The binder covered a mixed patch on a Thermoprotei metallopeptidase, where a helix displaying a phenylalanine and basic side chains adjoined a loop rich in histidine and asparagine. Nearby lay the HEXXH motif, the classic metal-binding signature of such enzymes. All structures and binding outcomes here came from computation, and none was measured.

Target sequence: MKKLARCDINDILEEIKGIPELSYLDKERISFIVSRGSMSNAYAKIYGLHREIQVGFGIPPIYVIEFLCEKVSSLNMDEAFIILIHELLHIPPKFSGGLRPHGKHVNNFIARKLSMKIAHEVKAKFYERVSFCCDEKNPNFRRISSKIHSGKKSRL

Starting 77-residue minibinder: SVQDQIDEIFGEIDRIVLGGDSEYDPNAGAPVDYEKLKSRLKRLKRLAKSAEDREIVREALASMPSEHQAFFEKHYN

Modelled complex:
């Protein structure tokens, strides 16, 4: 059973926007969450809002980055920050919606080069923030269940 | 440029190694194509001629999942 918690890293995103290559990031359109109970092998994921929902509600492109707490616990501070940068690189510079695929613009080589431009103290702050949000006793965790989504199975 | 070519090859390596980290990735769940991976590592070695480039490439490879590190060591170093 997967559960999610919002994790406020806006102060860290402001520092990341100091990198010229990432100055296009709009913290008002990026949110960060952590998860427990995921079956994915990924350390992190990024989600863009479906285009049809954007048009239907008049919402600009928005993104959510998810760190998987069970996987991230095996990472050191520098590795965790490189992964954060990697996920941010998936966001198109024009904020046009969708995600840039892995390729010459989105890869660990670029993510590492950009991460090296950020002060150690910022990376430490991020690592401590994620560790705090990932605490198993965090009261902000909300359950996401296929039974909730498929709560109609008892009626069908 | 040499830098652009290195960036592109790392992009290909990322797709080969990490292709299952997005539900929209057509390579999600596909087995790692080790022949392509080996080919890309050989190209990196030929392109990264300066000591600075070799160190940056080595550190970037080291940042990838530990399950591939033995393969990187064998075919890049």
């Amino acid at each position: 059973m997967k559960k999610l918690a919002r994790c406020d890293i806006n102060d860290i995103l402001e520092e990341i926007k100091g990198i010229p290559e990432l100055s296009y990031l709009d913290k008002e359109r990026i949110s960060f969450i952590v998860s427990r109970g995921s079956m994915s092998n990924a350390y992190a994921k990024i989600y863009g809002l479906h285009r049809e929902i954007q048009v239907g509600f008049g919402i600009p492109p928005i993104y959510v980055i998810e760190f998987l707490c069970e996987k991230v616990s095996s990472l050191n501070m520098d590795e965790a920050f490189i992964i954060l940068i990697h996920e941010l690189l998936h966001i198109p510079p024009k904020f046009s919606g969708g995600l840039r695929p892995h390729g010459k613009h989105v890869n660990n080589f670029i993510a590492r080069k950009l991460s090296m431009k950020i002060a150690h103290e910022v990376k430490a702050k991020f690592y401590e923030r994620v560790s705090f949000c990932c605490d198993e006793k965090n009261p902000n965790f909300r359950r996401i269940s296929s039974k909730i989504h498929s709560g109609k199975k008892s009626r069908l | 440029s040499v830098q652009d070519q290195i960036d592109e090859i790392f992009g290909e390596i990322d797709r080969i190694v990490l292709g299952g980290d997005s539900e929209y990735d057509p390579n999600a769940g596909a087995p790692v194509d080790y022949e392509k991976l080996k080919s890309r590592l050989k190209r990196l070695k030929r392109l990264a001629k300066s000591a600075e480039d070799r160190e940056i490439v080595r550190e970037a490879l080291a940042s990838m999942p530990s399950e591939h590190q033995a393969f990187f060591e064998k075919h890049y170093n």

In the starting model, the binder's first helix ran along target H102, N107 and F109, while its third helix met F109 and R112. A script made each candidate by placing replacements in the current lead, the best design up to that point, and the two were then compared.

The first candidate, D14Q, was a much poorer predicted binder. D14, on the binder's first helix, had nestled against target H102 and N107 and hydrogen-bonded to the backbone of N108. Glutamine is longer and uncharged, which may have spoiled that close fit, and the candidate could not be placed reliably on the target.

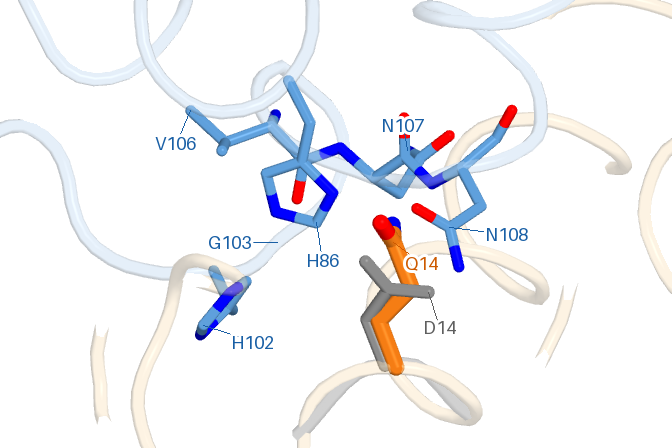
D14Q overlaid on the earlier pose near target H102, N107 and N108, with the old side chain gray, the new one orange and target residues blue. Here and below, any dashes link polar atoms that lie close in one sampled model; only those that persist from model to model count as bonds in the text.

Together, E8N, G11S and R15T were computed to be unfavorable. In the first helix, binder E8 and G11 had only grazed the target's H102 loop, but R15 had rested on H102 and hydrogen-bonded to its backbone. Threonine probably lacked the reach for this, though with no dependable pose the cause stayed open.

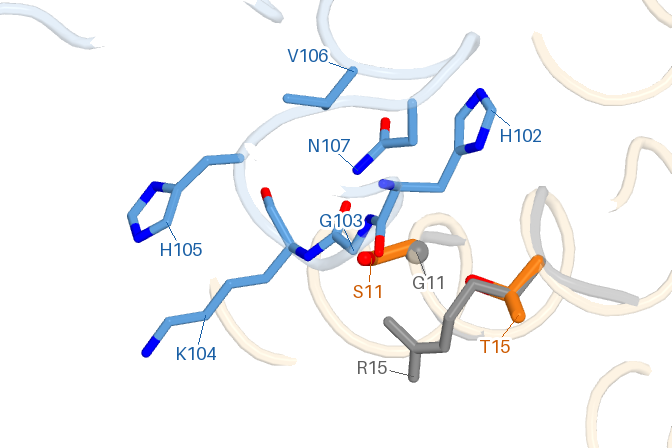
G11S and R15T overlaid on the earlier pose beside target H102, G103 and K104.

A candidate with Q3Y, E8L and D14Y was predicted to bind far more weakly, and its position was uncertain. Binder Q3 and E8 had made only glancing contacts, so the likeliest culprit was the bulky ring replacing D14 and its backbone hydrogen bond.

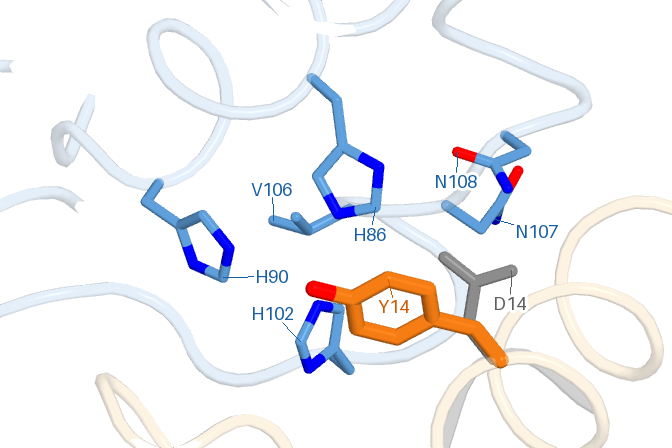
D14Y overlaid on the earlier pose among target H86, H102, N107 and N108.

F10I, L18Y and M64L made a poorer predicted binder, again without a trustworthy pose. Binder F10 had lain against target N107 and F109, L18 against H102, and the loop residue M64 against N108. All were reshaped at once, so no single replacement could be blamed.

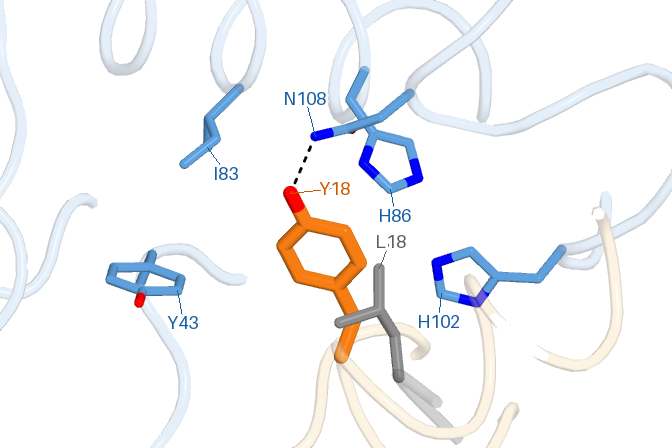
L18Y with target Y43, I83, H86 and H102.

E23P was computed to be favorable and became the current lead. The glutamate, in the loop after the binder's first helix, had no lasting partner, whereas proline sat against target Y47. Its ring suits an aromatic neighbor and may also have stiffened the loop.

The whole binder shifted as well. Its I6 and D7 left target F109, and D7 gave up a hydrogen bond to N107. In exchange, binder D7 leaned on target K104, D4 formed a salt bridge with that lysine, and L18 reached Y43.

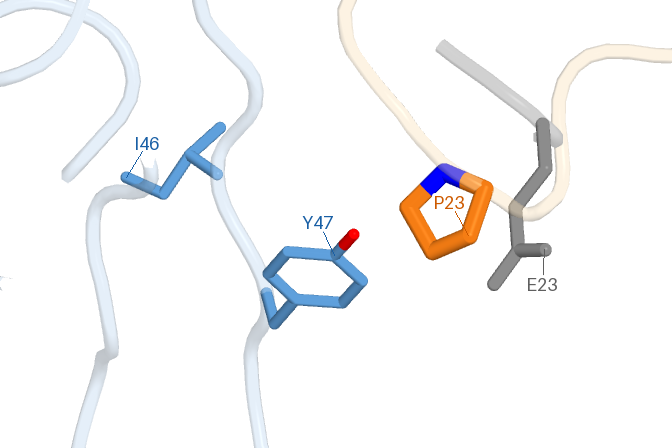
E23P beside target I46 and Y47.

On this new background, D7E, D14R and V17I gave a much poorer predicted binder with no reliable placement. The changes at binder D7, against target K104, and V17, just brushing Y43, were conservative. Suspicion therefore fell on swapping the short, acidic D14 for a long, positive arginine.

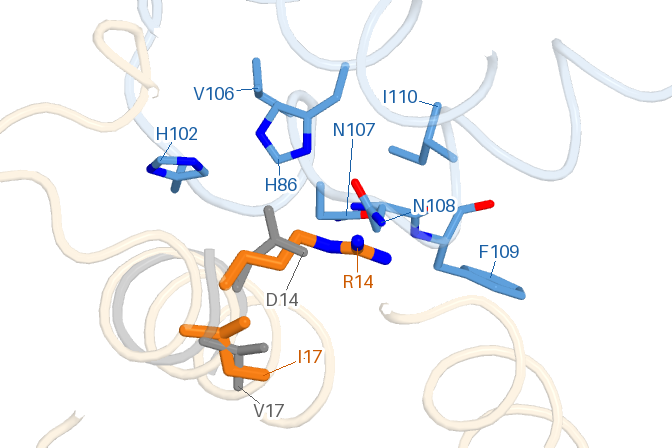
D14R and V17I overlaid on the earlier pose near target H86, H102, N107 and N108.

L18A was computed to be strongly unfavorable. At the end of the binder's first helix, leucine had filled a hydrophobic spot between target Y43 and I83. Alanine's methyl group presumably left that space empty, and the model no longer settled on a pose.

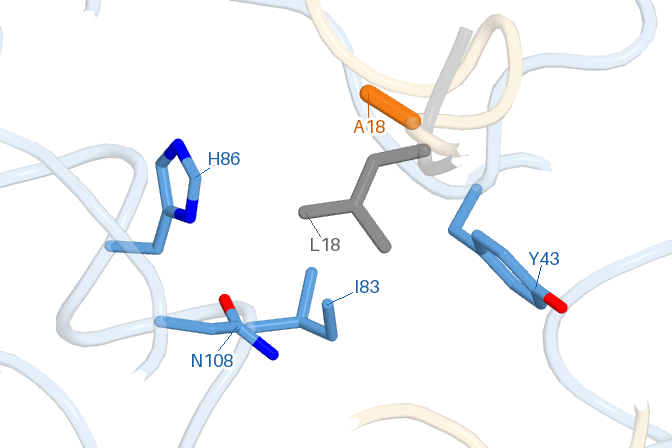
L18A overlaid on the earlier pose near target Y43, I83 and H86.

With F10S, the binder was predicted to bind far more weakly. Its phenylalanine had covered target N107, a surface that a small, polar serine could hardly replace, and the placement became uncertain.

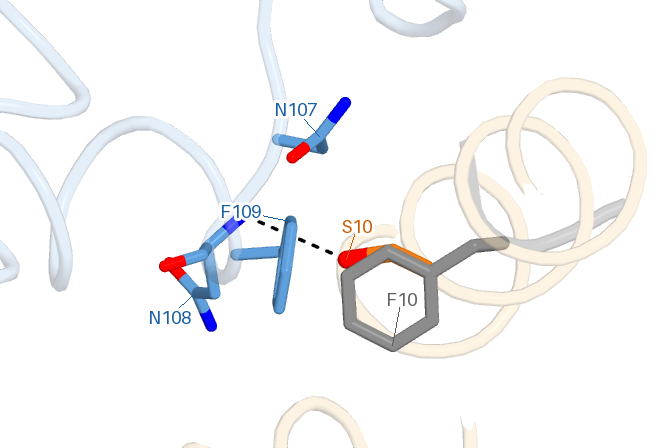
F10S facing target N107, N108 and F109.

F10H was also a much poorer predicted binder that could not be positioned with confidence. Histidine kept a flat ring to offer target N107, but a smaller, more polar one. Read alongside serine, this suggested a need for hydrophobic bulk, whether for the interface or for the binder's own fold.

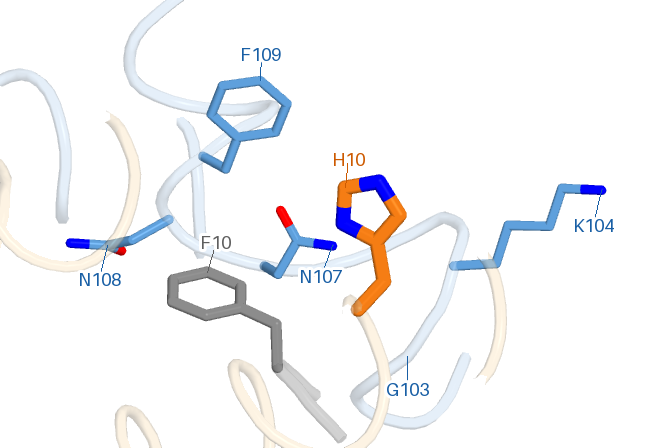
F10H overlaid on the earlier pose near target K104, N107 and F109.

The pair A60H and M64Y was predicted to bind more tightly, and both were carried forward. Binder position 60, in the third helix, still touched target F109, and position 64 still touched N108, while the salt bridge from binder D4 to target K104 disappeared. The rings may have covered the same partners more fully, but their separate contributions were unknown.

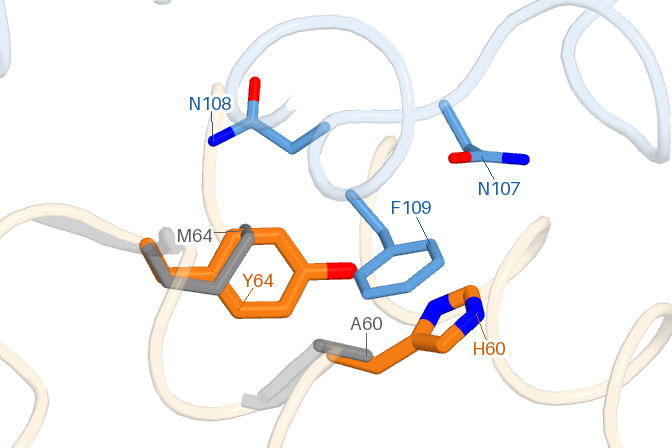
A60H and M64Y beside target N107, N108 and F109.

S22D left predicted binding essentially unchanged, so the current lead stayed. Serine in this binder loop had skimmed target I46 and L99, and aspartate skimmed only L99, leaving little to gain or lose.

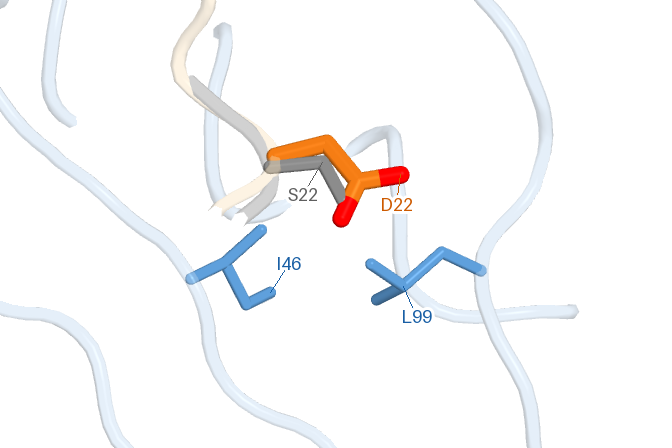
S22D near target I46 and L99.

Combining D21S, Y24T and A28N in that loop produced a better predicted binder, which took over as the current lead. Binder D21 had hydrogen-bonded to target H86, H90 and H102, but sat close to the like-charged E87. Serine gave up those histidine bonds, kept a backbone pairing with target I46 and hydrogen-bonded to E87, plausibly relieving a repulsion.

Meanwhile, binder N28 gained a hydrogen bond to target K45, and T24 lost the tyrosine's contacts with target G48 and H50. The improvement belonged to the set as a whole.

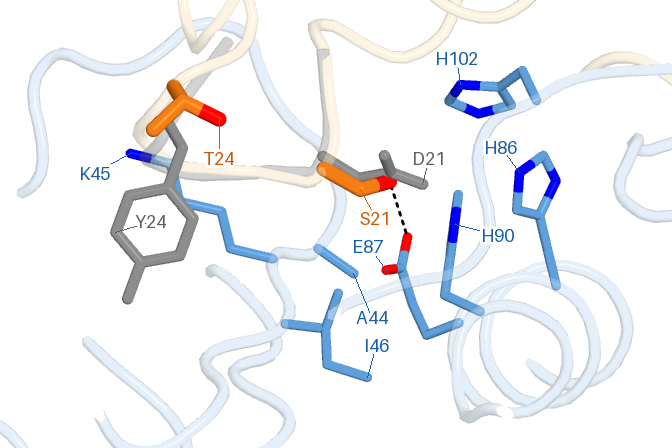
D21S and Y24T with target I46, H86, E87, H90 and H102.

D7F, S22D and T24Y were computed to be favorable, and all entered the current lead. Binder F7 lay against target K104 as the aspartate had, now offering a nonpolar face suited to lysine's hydrocarbon stem. Binder D22 settled against target L99, and the restored Y24 regained H50. Elsewhere, binder S63 acquired a hydrogen bond to target N108, while L18 lost touch with I83. Since S22D had been neutral earlier, the aromatic rings were the likelier contributors.

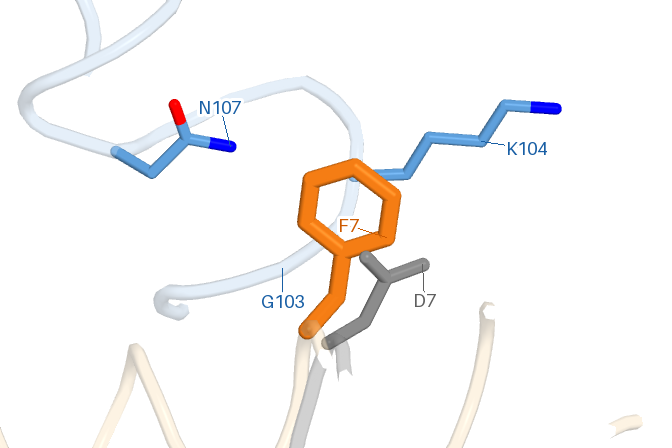
D7F beside target G103, K104 and N107.

A candidate carrying E59T, H60I and Y64L was predicted to bind more weakly. Binder positions 59 and 60 both stayed on target F109, and 64 on N108, but isoleucine lacked the histidine's contact with N107. Binder S63 also traded its hydrogen bond with target N108 for one to the F109 backbone. Threonine and isoleucine both branch close to the main chain, which may have sat poorly in the third helix.

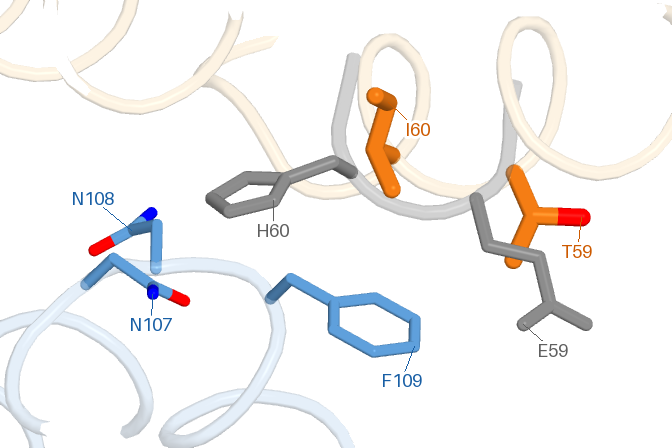
H60I and E59T next to target N107, N108 and F109.

Y64L alone was a better predicted binder and became the current lead. Leucine met target N108 just as tyrosine had, and some contacts elsewhere faded, including binder D14 against target H102, so the contacts did not explain the gain. The result did point to E59T, H60I or both as the previous candidate's weakness.

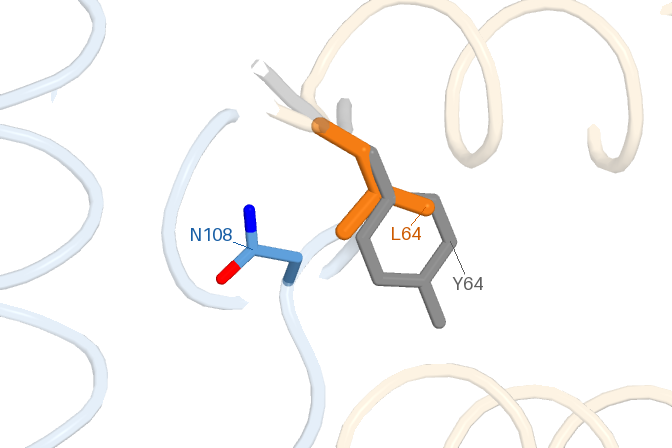
Y64L against target N108.

L18M with S21D made no appreciable difference to predicted binding and was not kept. Methionine preserved the binder leucine's side-chain contacts with target Y43, I83 and H86 and added N108, though the backbone pairing with Y43 was lost. Binder D21 left target I46 and E87 for P101 and H102, hydrogen-bonding to the histidine. Gains and losses apparently balanced, and aspartate seemed tolerable here when turned away from the glutamate.

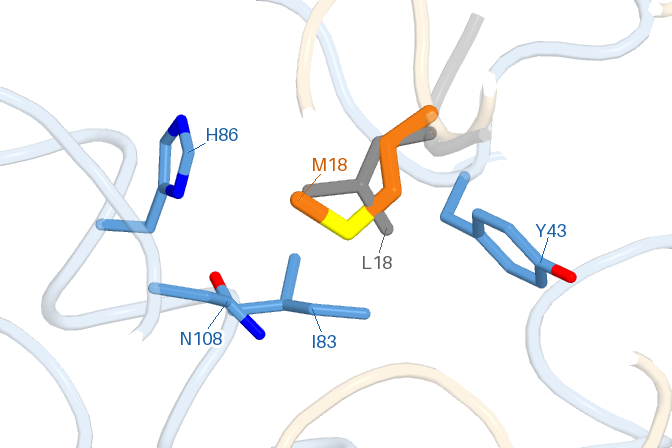
L18M among target Y43, I83, H86 and N108.

E8Q, D22V and P65K were computed to be strongly unfavorable. Binder Q8 lost the glutamate's hydrogen bond to the target K104 backbone, and V22 lost contact with L99. In the loop after the binder's third helix, P65 had rested on target Y43 and L75, whereas lysine touched and hydrogen-bonded to Y43 alone. Backbone pairings from binder S21 to target I46 and binder G29 to target N41 vanished too, suggesting a broad loosening that could not be traced to one replacement.

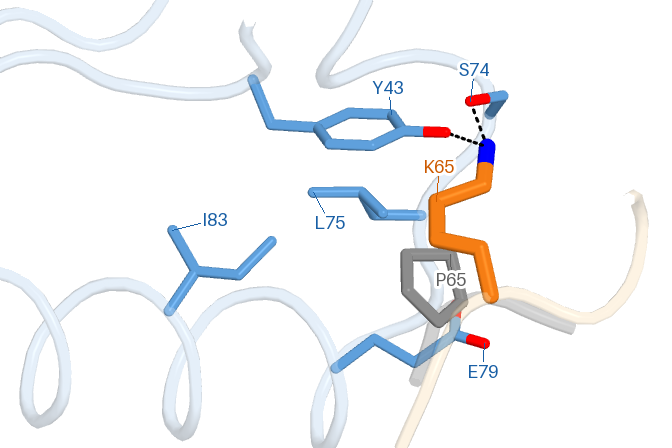
P65K near target Y43, S74, L75 and E79.

The best design overall was therefore the one produced by Y64L alone, a far better predicted binder than the start, with a confidently modelled interface. Relative to the start, it carried D7F, D21S, S22D, E23P, A28N, A60H and M64L.

Final sequence: SVQDQIFEIFGEIDRIVLGGSDPYDPNNGAPVDYEKLKSRLKRLKRLAKSAEDREIVREHLASLPSEHQAFFEKHYN

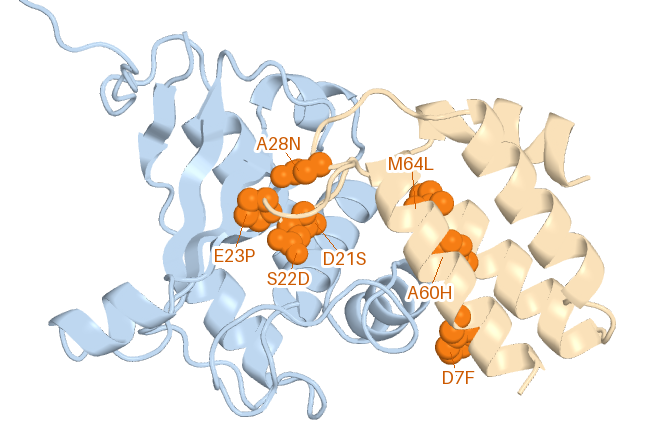
The final complex, with the target pale blue, the binder pale orange and side chains that differ from the start as orange spheres.

For this target, the predictions favored a first helix anchored by binder F10, D14 and L18. Position 10 needed a large hydrophobic ring over target N107 and F109, position 14 a short aspartate bonding to the N108 backbone, and position 18 a leucine-sized nonpolar group against Y43, I83 and H86. Serine or histidine at 10, alanine at 18 and longer side chains at 14 were the changes to avoid.

Around these anchors, the predictions favored proline at binder position 23 and leucine at 64, each supported by a single replacement. Evidence from combined replacements also supported binder F7 against target K104, S21 beside E87, Y24 near H50 and H60 against F109. It argued, less firmly, for keeping binder E8, R15, E59 and P65, and for preserving the loop's backbone hydrogen bonds to target N41 and I46.